The target was a bacterial carrier domain-containing protein: MIPGDQQILEQVQKIIAEVLRIPQDQVTPDSQLGEDLGGESLDFVDLQFGLETDYGVEFYQGGTLDKLAEVLAPQKLEENELLSSLGAAILQARMPEVDPARLQQGQPAAGIESFYTPRTWVRVIKEILSARPRACPKCGSDQLKVVRPSVLLCQACRNEVNCPTGEECLEAWAKNIAGALQGSHKT

The starting design was a 69-residue minibinder: MKKVEKELEEIFKFIFKRLEKRDNEGINSNGISELEFIEKILKKILVFKKNKKVKEIIKFMLKQIEKLK

Predicted starting complex, target first:
């Protein structure tokens, strides 16, 4: 079962509060770790590890814009280290929880992950969990247990099942956007 | 006193702390080698780090790790 949005949100807020050593009620669903709560780079890393452990997932370890640009090549998502019109539009679509004023053409292309909110983490976690197989591909059993990040163990046949990572989910999302651009008259 | 040196010291302390926690959780806690775990940490830090010299040093370290794999 995939946890509900509110359950994940409360867990994200709890970990942020623990990492920053602040009261949990100071962490709103829309709080940015850095600008709103005073978090630093290593605090983002601690948060990611905590969430990966709690949910048995792996987040993408690189820059979101870099991965999107890789998939959407040769289309340019930045010009001279600033967001292009296309880059801004795609990031606004990818991160609806982030204030779109921060994701406009001409804004700095670097560091967009610092704009993530607890709602962003909820969506990313659910995206990864939703991509998991519901049954063992070898024997068909639905008795799958997380044994390490992105790996389920079938309790019936002991087969290890590799699950989509956050990188693979982001790549799949980006490929759908690329497909939509090619078939714009269909959407 | 060098800001780069201080930031690097904080990064190394962070890595060491995470390796120690990994060791306490057992041999196969993450299912990856110690070198791959260090690589993972450095990649995560690189995304959020702003200091250009620190980022260059992290990129250099990642290149050395790739050679050892």
């Amino acid at each position: 079962m995939i946890p509900g949005d509110q359950q994940i949100l409360e867990q994200v807020q709890k970990i942020i509060a623990e990492v920053l050593r602040i009261p949990q009620d100071q962490v709103t669903p829309d709080s940015q770790l850095g600008e709103d709560l005073g978090g630093e780079s290593l605090d983002f890393v601690d948060l990611q590890f905590g969430l990966e452990t709690d949910y048995g997932v792996e987040f993408y370890q690189g820059g979101t814009l870099d991965k999107l640009a890789e998939v959407l090549a040769p289309q340019k998502l930045e010009e001279n280290e600033l967001l292009s019109s296309l880059g801004a539009a795609i990031l606004q679509a990818r991160m609806p929880e982030v204030d779109p004023a921060r994701l406009q053409q001409g804004q700095p292309a670097a560091g967009i992950e610092s704009f993530y909110t607890p709602r962003t983490w909820v969506r990313v976690i659910k995206e990864i969990l939703s991509a998991r197989p519901r049954a063992c591909p070898k024997c068909g059993s639905d008795q799958l247990k997380v044994v390490r990040p992105s790996v389920l163990l079938c309790q019936a046949c002991r087969n290890e099942v590799n699950c989509p990572t956050g990188e693979e989910c982001l790549e799949a999302w980006a490929k759908n956007i690329a497909g939509a651009l090619q078939g714009s008259h269909k959407t | 006193m060098k800001k780069v040196e201080k930031e690097l010291e904080e990064i190394f302390k962070f890595i060491f702390k995470r390796l120690e926690k990994r060791d306490n959780e057992g041999i196969n806690s993450n299912g990856i080698s110690e070198l791959e775990f260090i690589e993972k940490i450095l990649k995560k830090i690189l995304v959020f780090k702003k200091n250009k010299k620190v980022k260059e040093i992290i990129k250099f370290m990642l290149k050395q790790i790739e050679k050892l794999k």

The site centered on a helical stretch of the target, where hydrophobic L42, F44, V45 and F49 lay among polar S41, D46, Q48 and E52. A loop carrying Q61 and G62 flanked it, along with E113. The binder met this surface with its first two helices and the loop after them. All structures and outcomes described here were computed, not measured.

## Variant 1: S29R and N30Y

In a binder loop, S29 had no steady contact and N30 grazed target R148. Replacing both was a predicted setback. Y30 lay against target P149, while R29 brushed T53, V147 and R148. Like charges near R148 may have cost something, though neither replacement was tried alone.

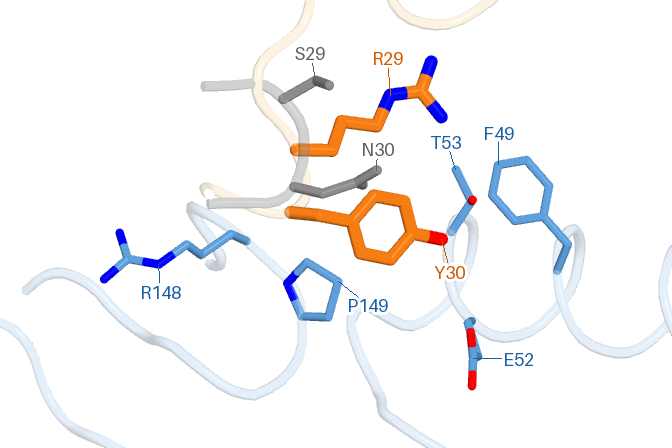
S29R and N30Y near target T53, R148 and P149, with old side chains gray, new ones orange and target residues blue. In every panel, a dashed line is a polar contact in that particular model; only those that persist from model to model count as bonds in the text.

## Variant 2: F14M and F37R

Binder F14, in the first helix, rested on target L42, V45 and D46; F37, in the second, rested on target F49. With both replaced, the modelled binder held the target far less firmly. No reliable pose emerged. Losing two aromatic rings, with a charge in place of one, plausibly undermined the hydrophobic contact.

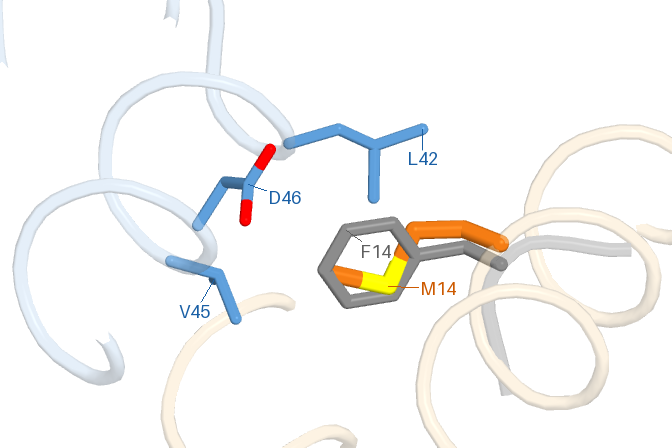
F14M beside target L42, V45 and D46.

## Variant 3: K43Y

K43, in the binder's second helix, only skimmed target Q61. With K43Y applied, predicted binding was reduced. The tyrosine skimmed Q61 too, so the contacts left the loss unexplained.

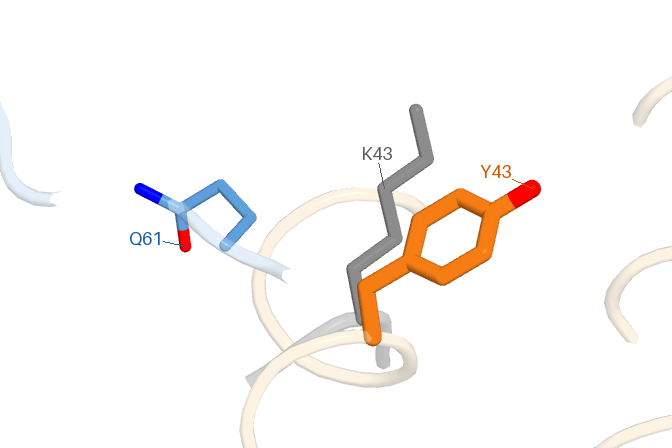
K43Y beside target Q61.

## Variant 4: R18A and S29M

R18, in the binder's first helix, formed a salt bridge with target D46 and leaned on F49, while S29 had no regular partner. The model suggested that R18A with S29M lowered affinity. M29 reached target P149, but A18 kept neither of the arginine's contacts, the likelier source of the loss.

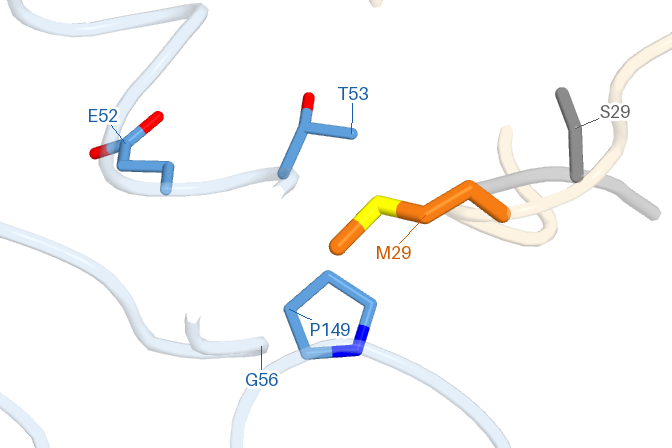
S29M near target E52, T53, G56 and P149.

## Variant 5: F14I

This replacement changed only the binder ring lying over target L42, V45 and D46. Its computed effect on binding was unfavorable. I14 touched target S41, L42 and V45, and the pose shifted. Some contacts appeared elsewhere, but binder I45 left target L42 and binder F48 left E113. A branched side chain apparently could not seat the helix as the flat ring had.

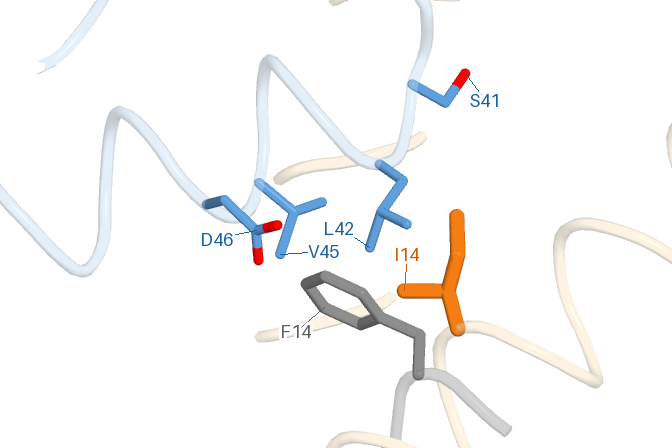
F14I among target S41, L42, V45 and D46.

## Variant 6: I45V

I45, in the binder's second helix, sat against target L42. After I45V, the predicted hold was neither tighter nor looser. Valine still reached L42, suggesting that the extra carbon was dispensable. The starting design remained the best design so far.

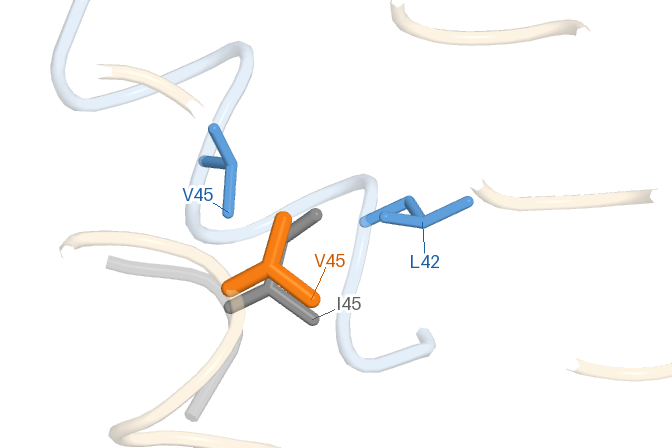
I45V beside target L42 and V45.

## Variant 7: F37G

F37G removed the binder ring that met target F49. In the prediction, this was a setback. Glycine made no lasting contact. Binder K40 lost its salt bridge to target E52, and binder K44 its hydrogen bond to Q48, though K44 and V47 found some new packing. Both the missing ring and glycine's poor helix propensity could have contributed.

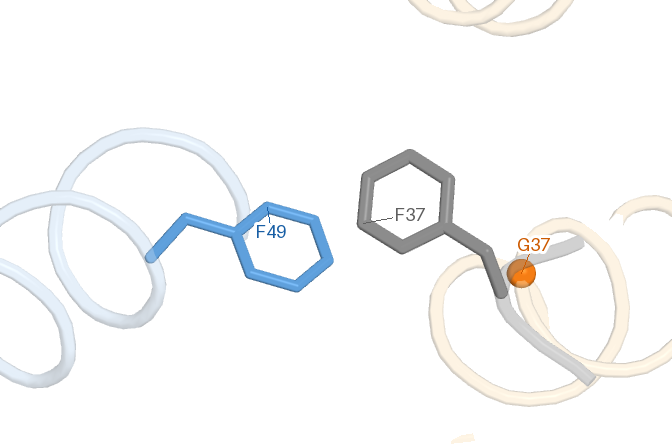
F37G beside target F49.

## Variant 8: R18K and N30D

Binder R18 engaged target D46 and F49, and N30 lay just within reach of R148. With both replaced, the modelled binder held on about as firmly. K18 preserved the salt bridge and the packing, so lysine seemed an adequate stand-in. D30 found no steady partner.

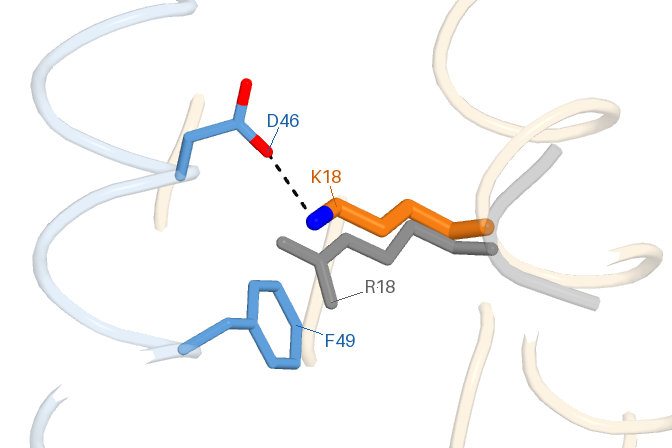
R18K beside target D46 and F49.

## Variant 9: I45V and K49Y

Binder I45 touched target L42, and K49, just past the second helix, hydrogen-bonded to target S41. With this pair applied, predicted binding was roughly maintained. Binder V45 stayed on L42, Y49 rested against S41 and L42, and the backbone of binder F48 gained a hydrogen bond to S41. These contacts may have offset the lost bond.

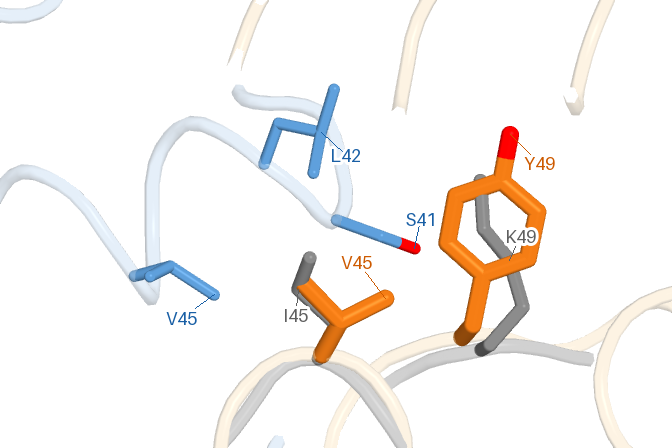
K49Y and I45V near target S41, L42 and V45.

## Variant 10: F37M and K43E

Binder F37 lay on target F49, and K43 at the fringe of Q61. The model put affinity lower after F37M with K43E. M37 failed to keep the F49 contact, and E43 hardly met Q61. Binder K40 lost target E52 and Q61, while binder K44 picked up Q61. The missing ring was a plausible cause, but adding negative charge against an acidic target may also have mattered.

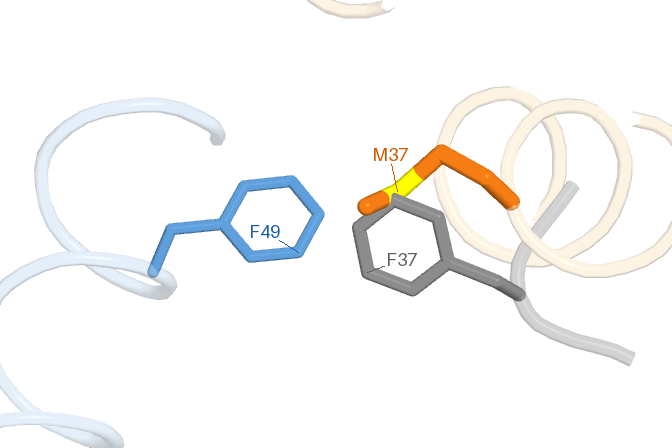
F37M beside target F49.

## Variant 11: K40M

K40, in the binder's second helix, paired with target E52 and lay along Q61. K40M had essentially no computed effect on binding. Methionine settled against target F49 instead, and binder F48 gained contact with Q48. Hydrophobic packing seemingly compensated for the salt bridge.

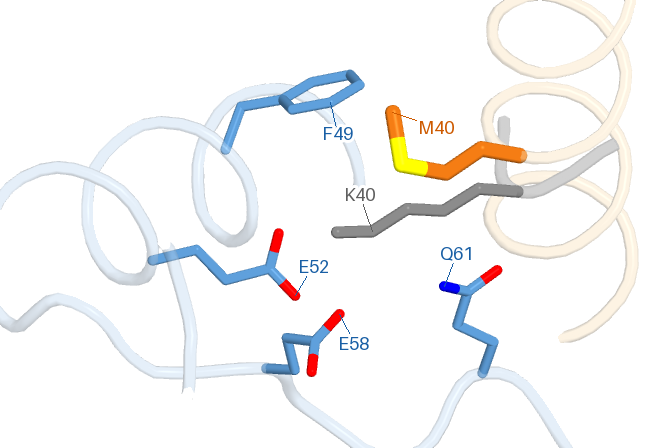
K40M near target F49, E52 and Q61.

## Variant 12: F48E

F48, at the end of the binder's second helix, nestled against target S41, F44 and E113. F48E loosened the predicted hold. Glutamate retained S41 and F44 but not E113. Binder K49 lost its hydrogen bond to S41, although binder K44 added packing on Q48. A carboxylate probably suited neither the aromatic neighbor nor the acidic one.

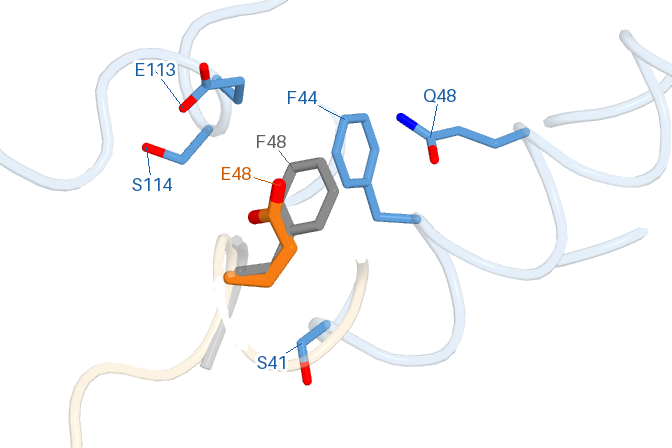
F48E among target S41, F44 and E113.

## Variant 13: E10S

E10, in the binder's first helix, made glancing contact with target L42. E10S was predicted to be a neutral change. Serine's contact was equally faint, consistent with a peripheral position.

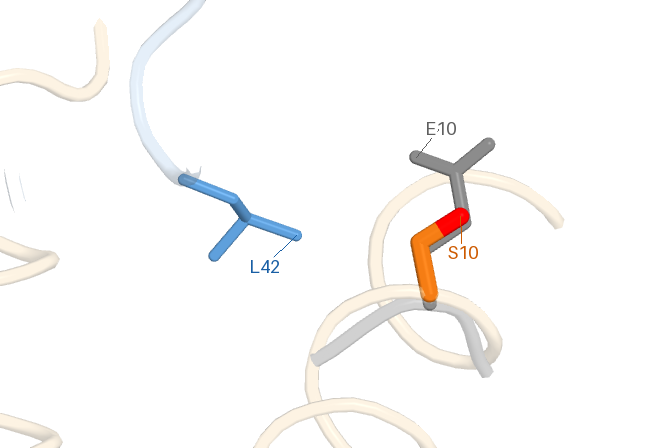
E10S beside target L42.

## Variant 14: S29D

Binder S29 had no settled contact with the target. With S29D, the modelled binder held about as firmly as before. Aspartate also stayed clear, probably leaving its charge in solvent. No replacement had yet been kept.

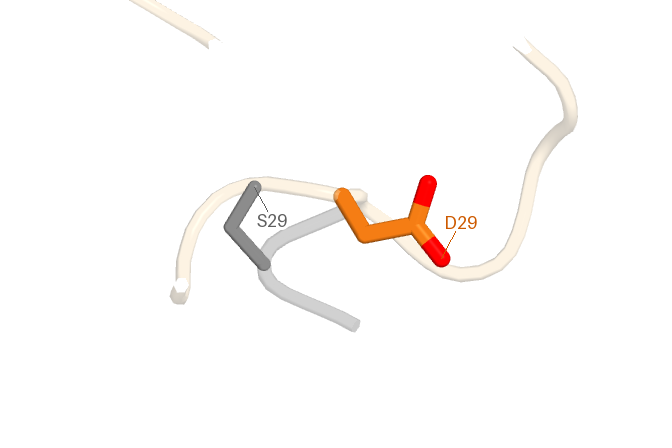
S29D, with no target residue close enough to draw.

## Variant 15: R18H and K44L

Binder R18 contacted target D46 and F49. K44, in the binder's second helix, lay across target V45 and F49, hydrogen-bonded to Q48 and formed a salt bridge with E52. With R18H and K44L applied, predicted binding was enhanced, and this became the best design so far.

H18 kept the F49 contact and met D46 through a hydrogen bond. L44 gave up the lysine's polar bonds and fitted among target F44, V45, F49 and Q61. Leucine may have suited this largely hydrophobic patch better than a charged side chain, but the two replacements were not separated.

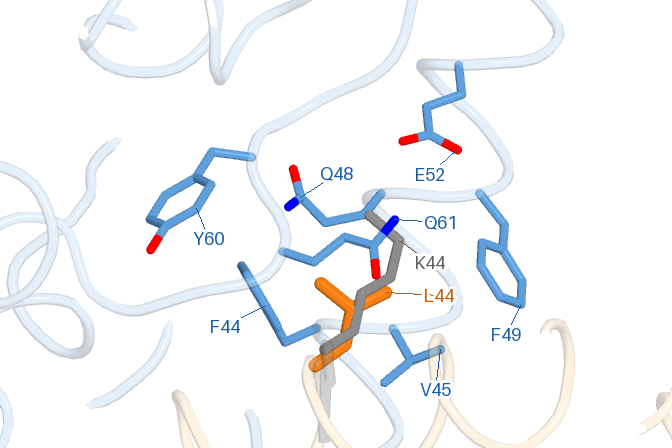
K44L among target F44, V45, F49 and Q61.

## Variant 16: K40Q and K43H

In the design carrying H18 and L44, binder K40 touched target F49 and Q61 and paired with E52, while K43 rested on Q61. The model suggested that K40Q with K43H left affinity far lower, and neither was kept. Both new residues touched only Q61. Unlike methionine earlier, glutamine offered no F49 packing in exchange for the salt bridge. That may explain part of the drop, though H43 could have shared responsibility.

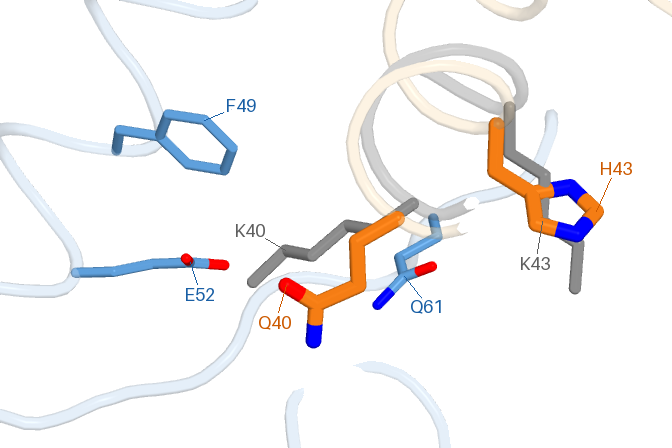
K40Q and K43H near target F49, E52 and Q61.

## Variant 17: K55R

K55, in the binder's third helix, made no steady contact with the target. Applied to the design carrying H18 and L44, K55R had a favorable computed effect and was kept. Arginine made no steady contact either, so the interface offered no explanation.

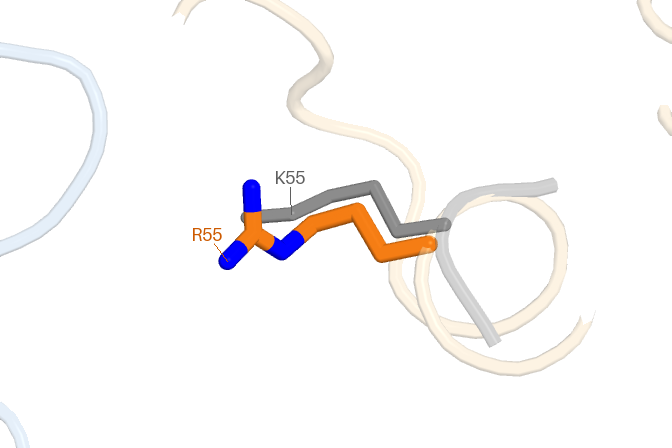
K55R, with no target residue close enough to draw.

## What the predictions favored

The best design overall combined R18H, K44L and K55R: MKKVEKELEEIFKFIFKHLEKRDNEGINSNGISELEFIEKILKLILVFKKNKKVREIIKFMLKQIEKLK

Its predicted binding was far better than that of the start, and its interface was modelled with confidence.

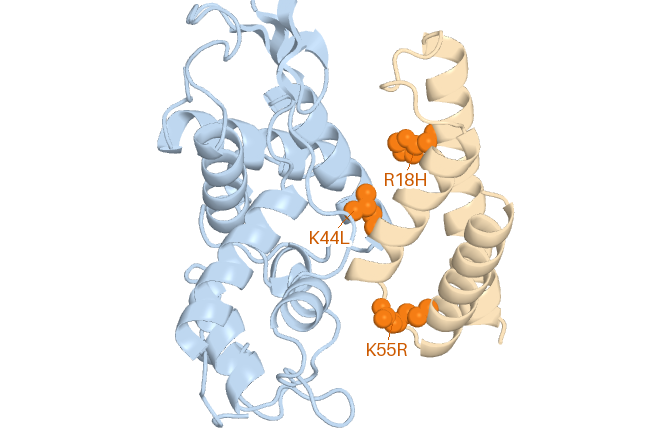
The final complex, with the target pale blue, the binder pale orange and side chains that differ from the start as orange spheres.

The predictions favored hydrophobic cover for the target's exposed helical face. Binder F14 covered target L42 and V45, binder F37 and I41 met target F49, and binder F48 lay by target S41, F44 and E113. Every variant that removed one of those three phenylalanines fared worse. Between them, binder position 44 carried leucine in the best design, while position 45 accepted isoleucine or valine against target L42.

Around this core, the models favored a side chain at binder position 18 that could both bond to target D46 and lean on F49, as arginine, lysine and histidine did. Position 40 tolerated lysine paired with target E52 or methionine against F49. Lysine was the safest choice at 43, and arginine was preferred at 55, both for unclear reasons. The changes to avoid were stripping the aromatic rings, putting an acid at 48 and, on the evidence of paired replacements, leaving 18 or 40 with neither its polar partner nor its contact with target F49.